Fitting a nanobody to an acidic face of an IS3 family transposase

The site on this IS3 family transposase from Gammaproteobacteria poses a mixed chemical problem. Its helices and loop residues present many glutamates, which are costly to bury without hydrogen-bonding partners, interspersed with aromatic and aliphatic groups. A binder has to accommodate both kinds of surface.

Target sequence: MGKIAENTLNREFTAQKPNQKWVTDVTEFKVGSEKVYLSPMIDLYNQEVISYEVRKSVALPLVTNMLRTATAKLKPNEKPIVHSDQGWQYQNTQYQKHLKEKGLQQSMSRKGNCLDNAVAENFFGILKSEMYHNETFIDANELIENIKEYIHYYNNERIKLKLKGLSPIQYRNQALAAA

Starting nanobody: QVQLQESGGGLVQAGGSLRLSCAASERSVSDYNMGWFRQGPGKEREFAAAITRYVGTTYYADSVKGRFTISRDNDKNTVYLQMNSLKPDDTAVYYCAANDAPTLVRYYEPSAYDYWGQGTQVTVSS

Folding the sequences together gives this model.
Amino acid sequence: MGKIAENTLNREFTAQKPNQKWVTDVTEFKVGSEKVYLSPMIDLYNQEVISYEVRKSVALPLVTNMLRTATAKLKPNEKPIVHSDQGWQYQNTQYQKHLKEKGLQQSMSRKGNCLDNAVAENFFGILKSEMYHNETFIDANELIENIKEYIHYYNNERIKLKLKGLSPIQYRNQALAAA
Amino acid sequence: QVQLQESGGGLVQAGGSLRLSCAASERSVSDYNMGWFRQGPGKEREFAAAITRYVGTTYYADSVKGRFTISRDNDKNTVYLQMNSLKPDDTAVYYCAANDAPTLVRYYEPSAYDYWGQGTQVTVSS
């Protein structure tokens, strides 16, 4: 078991460029007697979900596959701080080894400090209120596929006032063109 | 107000194949979740296949799994239903359907879809 990382975000949950600060968390859904877990990586620059894993199991691949997909997209000069709570999955030596191999700094919230992970909680709230709470799903597989559909919509088409009326991806693309 | 027109139906012997086309106009098929439904003689309209708007996840009724394939060609603005190993029980009018919701919940229910084609007849002889 690895160690608890310092809180290097220190309440600075804004970023000036893509791939400077990432946050991650896990949320649970119920469908009948089954459960589904979603593990996203969210860029603090534009609140984009840059990677995710969704499974019926909370086992380690839920977070390690998500992390590997996220970090595979990085350019050599991009070294985001990766922030989470103190969950066992983020203290796991495989998770921490991958961060070290990529040269990335890990950050963790202090116990009981919900403000440090508010971006992830807000994303989960939006997803659940818009897609999940008012719907009935036939089974876990239908829910999983609708989570995937929703995240694509969220990134590409769901406009946000905080992003000047653009979707997360539109906002990032506008910033890249202006450079 | 997408408009949908099915084609490719006809008479085929059991064991044969057909490909149905659903051509869209006025809007791009890439903006819709798409489905195929069918209505056999004296039966209610039933789900056959669907493909989701963004990810392209496919769903099939148990009665057609392994024999039917739904696909989408954005360049031709068309959705296809490839039907192989056809059986007399596949005889029906086949309808293309669409909705533009961000997700596709209850993909198997006709009420989930807002736009419908007029249908194409498929008849499978023994």

Numbering runs sequentially along each chain, without an antibody numbering scheme. All complexes here are computed models, and every binding outcome is a prediction drawn from them, not a measurement.

The starting design, our first lead, uses CDR2 to reach the target's helical stretch from Glu145 to Glu157. CDR3 also touches this stretch and extends to target Met131, Glu142 and the loop residues Glu135, Phe137 and Ile138. Each candidate is built from the current lead and compared with it.

1. Model output for p.Leu104Phe, in CDR3: impaired binding to the target. Phenylalanine keeps leucine's backbone hydrogen bond to target Asn146 but adds nothing, while the neighboring binder Thr103 loses its packing against target Asn146 and Glu149. The rigid ring may unsettle the loop.

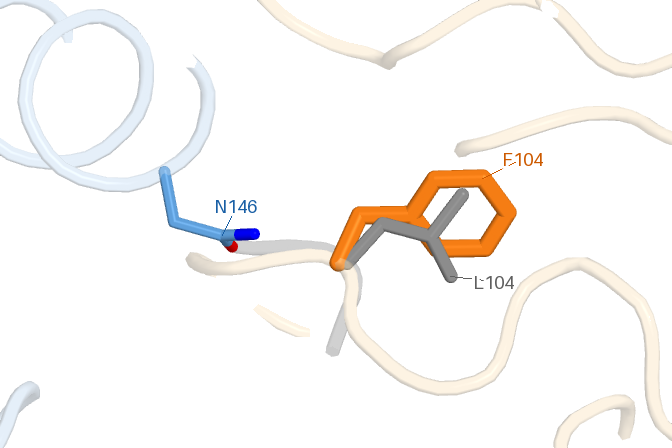
The p.Leu104Phe replacement beside target Asn146, with the old side chain gray, the new one orange and the target blue. Throughout, dashed lines are the polar contacts of just the one model drawn; the discussion ignores those that don't recur across predictions.

2. The p.Leu104Tyr candidate is predicted to bind less avidly than the current lead. Tyrosine trades the backbone bond to target Asn146 for a hydrogen bond to Glu142 and packing against Glu135, Phe137, Glu142 and Asn146. Binder Thr103 again loses target Asn146 and Glu149, and binder Val105 loses Glu135. Both aromatic replacements seem to cost their neighbors more than they contribute.

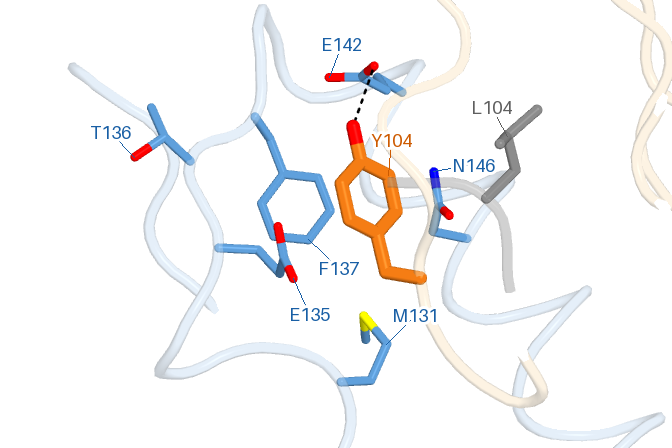
The p.Leu104Tyr replacement near target Glu135, Phe137, Glu142 and Asn146, with the old binder laid onto the new pose.

3. The p.Pro102Leu candidate, altered in CDR3, engages the target less strongly in the model than the current lead does. Leucine rests on target Tyr153 as proline does, and binder Arg106 gains a hydrogen bond to the backbone of target Thr136. However, binder Thr103 leaves target Glu149 and Tyr150, and binder Tyr107 leaves Glu142. Proline's ring restricts the backbone and may hold the loop in position.

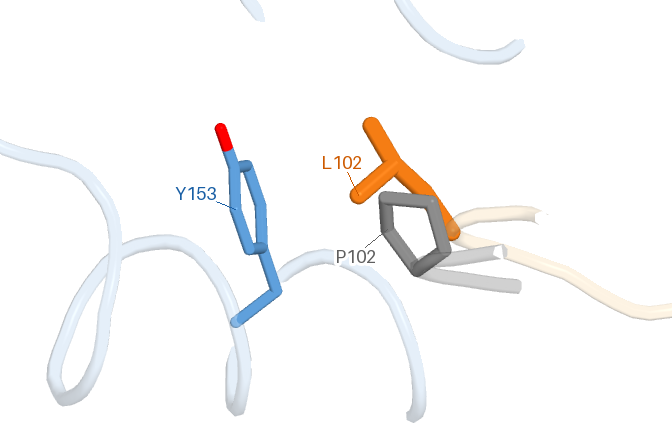
The p.Pro102Leu replacement beside target Tyr153.

4. With p.Pro102Arg and p.Tyr107Arg in CDR3, the binder is expected to show a large loss in affinity. The original rings pack against target Tyr153 and Glu142, respectively; the double candidate yields no reliable pose. Neither replacement can be blamed alone, but an acidic surface evidently does not guarantee that added arginines help.

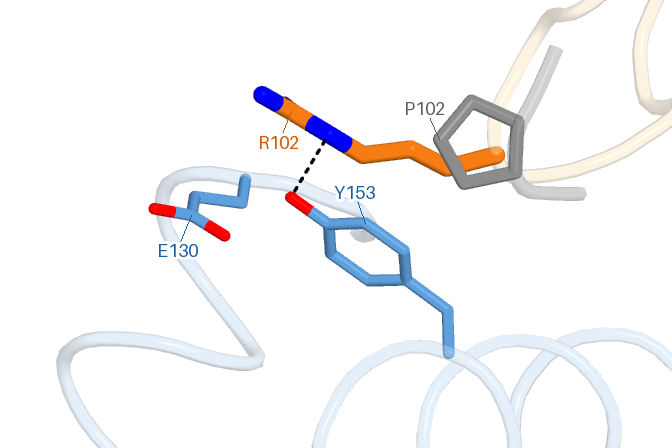
The p.Pro102Arg replacement with target Glu130 and Tyr153.

5. Model output for p.Arg53His with p.Val55Glu, both in CDR2: severely impaired binding. In the lead, Arg53 forms a salt bridge with target Glu157, while Val55 packs against target Lys148 and Glu149 and bonds to the latter through its backbone. The candidate cannot be placed with confidence. Losing a positive charge and adding a negative one near glutamates could both contribute.

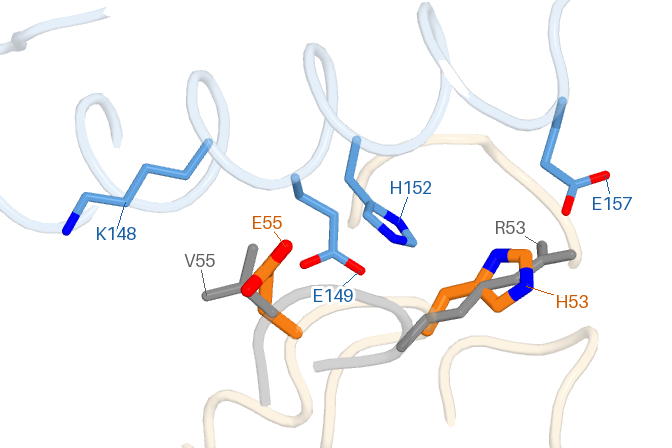
The p.Arg53His and p.Val55Glu replacements with target Lys148, Glu149, His152 and Glu157.

6. The p.Thr57Ser candidate, altered in CDR2, is predicted to bind about as well as the current lead. Serine preserves both the hydrogen bond and the packing with target Glu145, suggesting that threonine's methyl group matters little. The lead keeps Thr57.

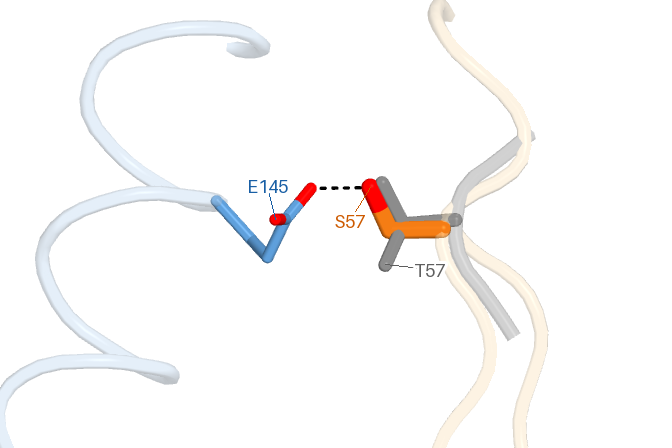
The p.Thr57Ser replacement beside target Glu145.

7. The p.Arg106Asp candidate, altered in CDR3, is modeled to engage the target far less strongly than the current lead. Arginine bonds to target Glu142 through its backbone, which aspartate could in principle also do, yet no dependable pose emerges. Charge reversal near target Glu135 and Glu142 is a plausible cause.

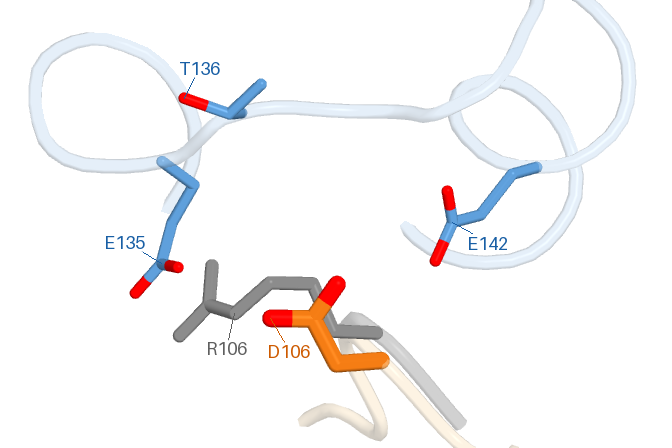
The p.Arg106Asp replacement with target Glu135, Thr136 and Glu142.

8. After p.Val105Pro, in CDR3, the binder is expected to gain affinity over the current lead. Valine touches target Glu135 and Phe137, proline only Glu135. Binder Tyr107 picks up target Ile138, while binder Arg106 loses its backbone bond to Glu142. This exchange does not obviously explain the gain; proline may stabilize a suitable loop shape. This candidate becomes the current lead.

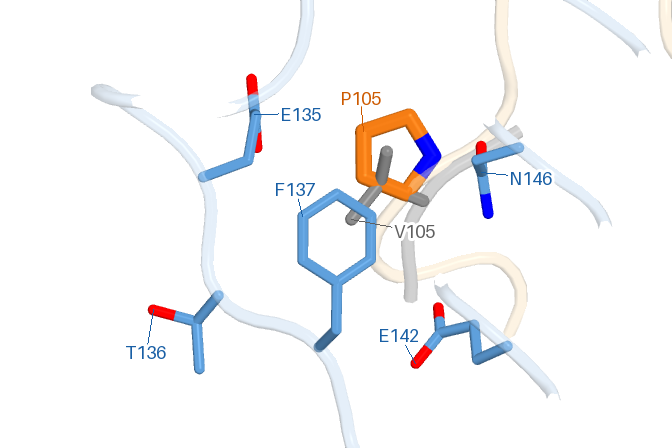
The p.Val105Pro replacement among target Glu135, Thr136, Phe137, Glu142 and Asn146.

9. Model output for p.Thr52Arg in CDR2 with p.Thr103Leu in CDR3: greatly impaired binding. In the lead, Thr52 hydrogen-bonds to and packs against target Glu149, and Thr103 lies against Asn146, Glu149 and Tyr150. The candidate has no trustworthy pose. Crowding around Glu149 is possible, but the two effects cannot be separated.

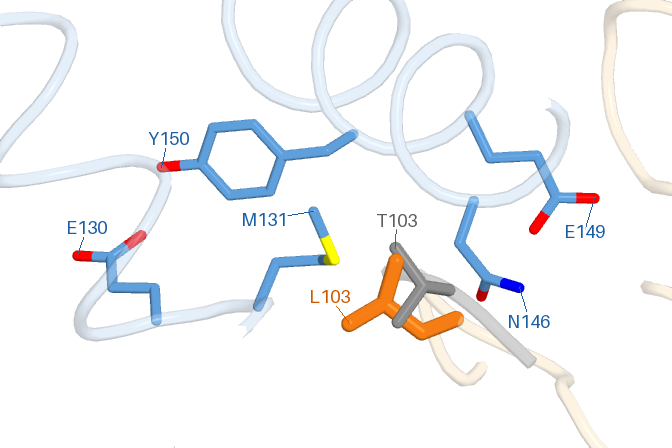
The p.Thr103Leu replacement with target Met131, Asn146, Glu149 and Tyr150.

10. The p.Pro105Tyr candidate is predicted to bind far less avidly than the current lead. Where proline simply touches target Glu135, tyrosine packs against Glu135, Thr136 and Phe137 and hydrogen-bonds to Glu135 and the Thr136 backbone. These richer contacts do not account for the loss. Since valine and especially proline fare better, the position may favor a compact residue that restrains the backbone.

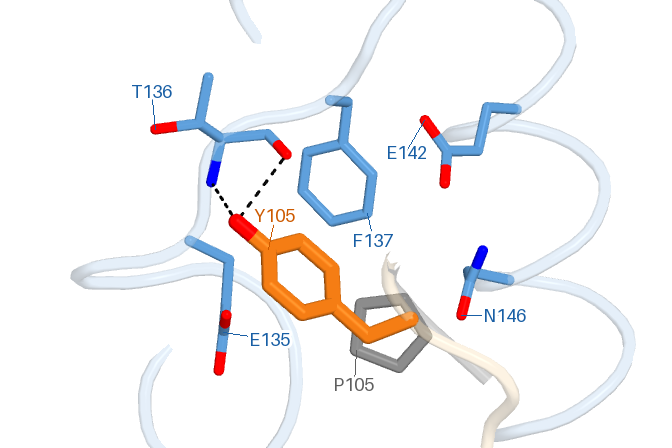
The p.Pro105Tyr replacement near target Glu135, Thr136 and Phe137.

11. In the model, the p.Thr103Lys candidate engages the target much less strongly than the current lead does. Lysine gives up threonine's contacts with target Asn146, Glu149 and Tyr150, instead touching Met131 and hydrogen-bonding to the backbone of Glu130. A long, charged side chain appears unable to settle where threonine sits.

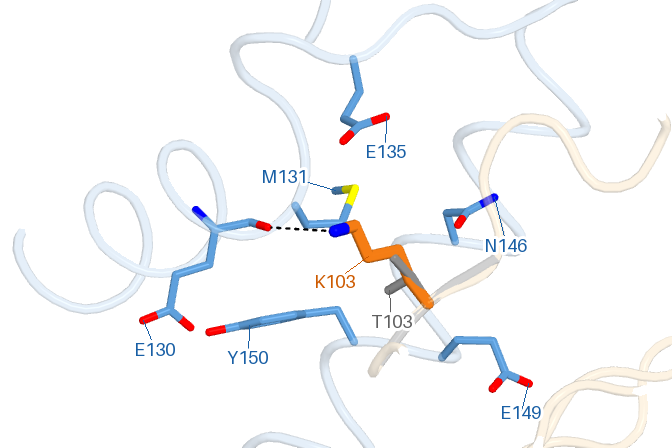
The p.Thr103Lys replacement with target Glu130, Met131, Asn146, Glu149 and Tyr150.

12. After p.Thr52His with p.Thr103Lys, the binder is expected to suffer a large loss in affinity. Both threonines contact target Glu149 in the lead, and without them the pose is uncertain. Lys103 is already very unfavorable alone, so we learn little about histidine except that it offers no rescue.

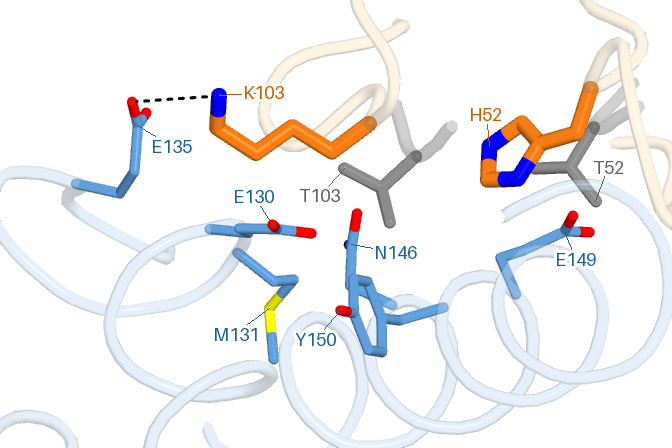
The p.Thr52His and p.Thr103Lys replacements with target Met131, Asn146, Glu149 and Tyr150.

13. Model output for p.Thr52Lys with p.Arg53Lys: sharply impaired binding. The replacements remove the hydroxyl facing target Glu149 and the guanidinium paired with target Glu157, and no credible pose results. Lysines complement these glutamates in charge, so geometry may be the difficulty, though either replacement could be responsible.

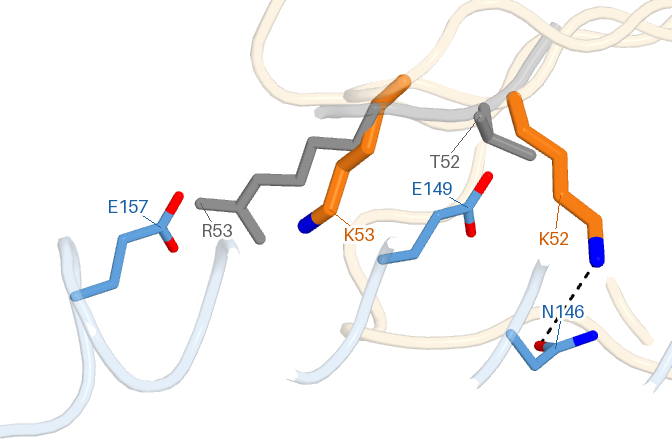
The p.Thr52Lys and p.Arg53Lys replacements with target Asn146, Glu149 and Glu157.

14. The candidate combining p.Tyr107Met and p.Tyr108Leu in CDR3 is predicted to bind far less avidly than the current lead. Tyr107 covers target Ile138 and Glu142, whereas methionine keeps only Glu142; leucine at 108 still touches Ile138. That modest change hardly explains so large a loss. One or both rings may also support the loop's shape.

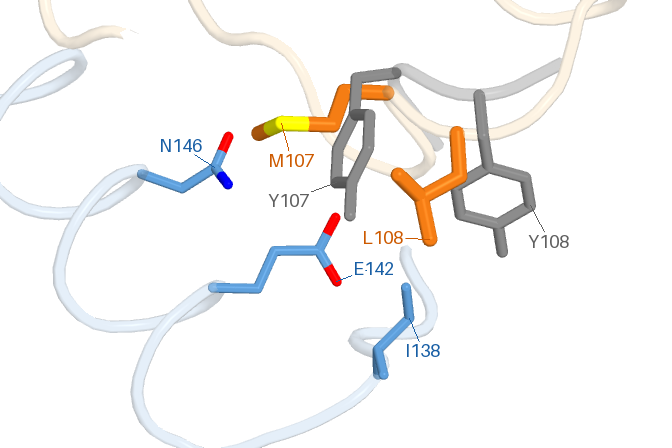
The p.Tyr107Met and p.Tyr108Leu replacements with target Ile138, Glu142 and Asn146.

15. The p.Pro102Ile candidate is computed to engage the target less strongly than the current lead. Isoleucine retains the packing against target Tyr153, binder Pro105 reaches Phe137, and binder Arg106 recovers its backbone bond to Glu142. Yet binder Thr103 loses target Glu149, just as with leucine at 102, which strengthens the inference that proline positions its neighbor.

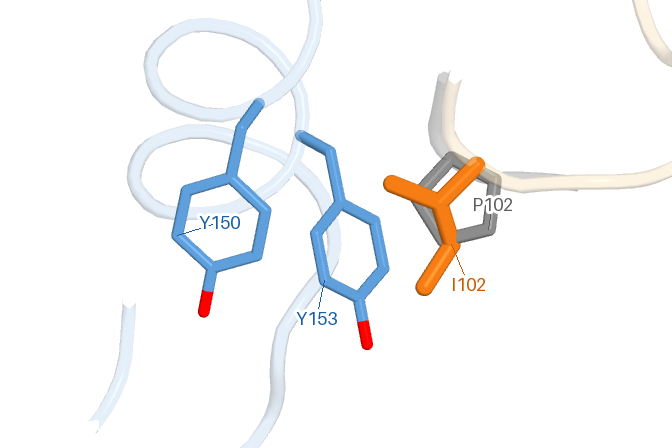
The p.Pro102Ile replacement beside target Tyr150 and Tyr153.

16. After p.Val55Leu with p.Thr103Ile, the binder is expected to gain affinity over the current lead. Leucine keeps valine's contacts with target Lys148 and Glu149, including the backbone bond, and extends to His152. Isoleucine, beta-branched like threonine, keeps target Asn146, Glu149 and Tyr150 and also touches Met131. Binder Pro105 gains target Phe137 and binder Arg106 regains its backbone bond to Glu142, although binder Tyr107 loses Ile138. Fuller nonpolar packing probably helps, but the credit cannot be divided. Both replacements enter the current lead.

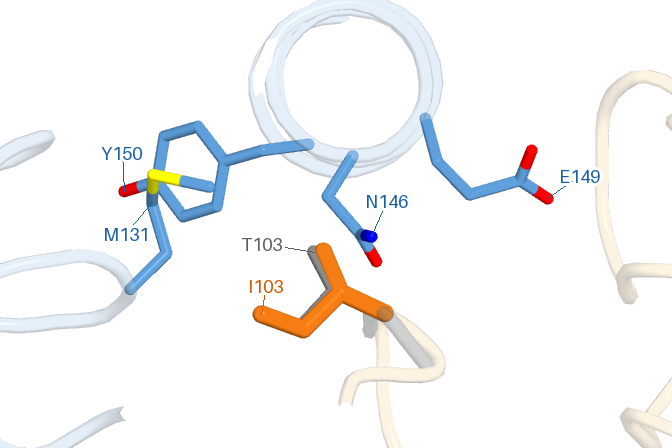
The p.Thr103Ile replacement among target Met131, Asn146, Glu149 and Tyr150.

17. Model output for p.Tyr54Glu, in CDR2: impaired binding. Glutamate retains the backbone bond to target Glu149 and packing against Glu149, His152 and Tyr153, and adds hydrogen bonds to His152 and the Tyr153 backbone. But where tyrosine packs against and hydrogen-bonds to target Glu157, two negative charges now sit close together. Binder Arg53 also loses a backbone bond to target Glu149, and binder Thr57 leaves Glu145. Repulsion may be shifting CDR2.

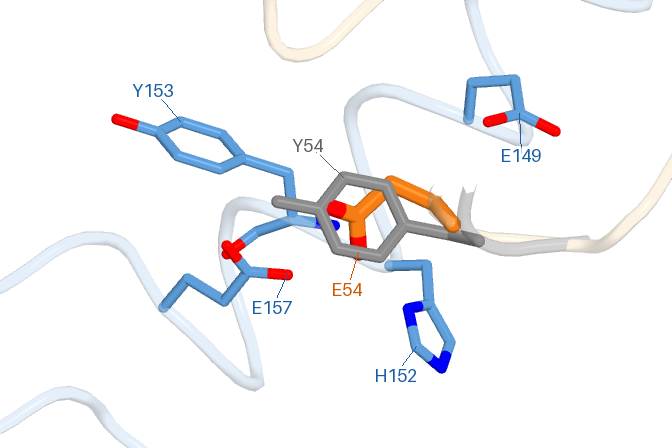
The p.Tyr54Glu replacement with target Glu149, His152, Tyr153 and Glu157.

The best design overall is candidate 16, which carries p.Val55Leu, p.Thr103Ile and p.Val105Pro. It is predicted to bind far better than the starting nanobody, with a confidently modeled interface.

Final sequence: QVQLQESGGGLVQAGGSLRLSCAASERSVSDYNMGWFRQGPGKEREFAAAITRYLGTTYYADSVKGRFTISRDNDKNTVYLQMNSLKPDDTAVYYCAANDAPILPRYYEPSAYDYWGQGTQVTVSS

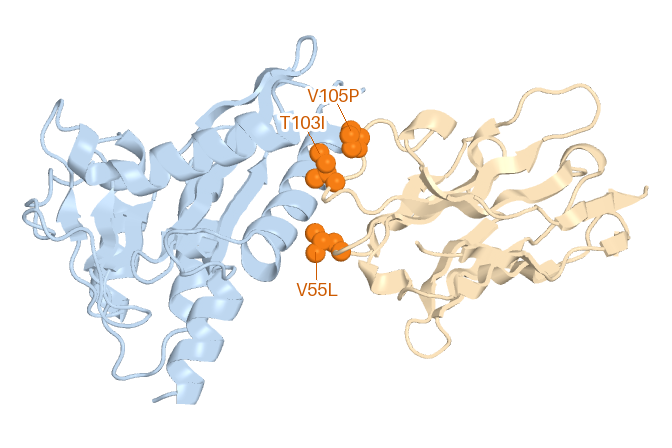
The whole final complex, with the target pale blue, the binder pale orange and side chains that differ from the start as orange spheres.

What does this target want? In CDR2, the predictions favor hydrogen bonding around target Glu149, supplied by binder Thr52 and the backbone of residues 53 to 55. Binder Arg53 and Tyr54 give target Glu157 a positive charge and a hydroxyl partner. Position 55 suits an aliphatic residue reaching toward target His152, and position 57 a small hydroxyl residue facing target Glu145.

In CDR3, the predictions favor prolines at 102 and 105, a beta-branched residue at 103 against target Met131, Asn146, Glu149 and Tyr150, leucine at 104 and arginine at 106. Tyrosines at 107 and 108, against target Glu142 and Ile138, are worth retaining, although they are never varied singly, nor are Thr52 and Arg53.

The models disfavor acidic residues at binder positions 54 and 106, aromatic rings at 104, tyrosine at 105 and lysine at 103. Every candidate that enlarges Thr52 also fares badly, though always alongside another replacement. Despite the acidic surface, no candidate with added positive charge improves predicted binding; the predictions favor keeping the existing polar partners and refining the nonpolar fit around them.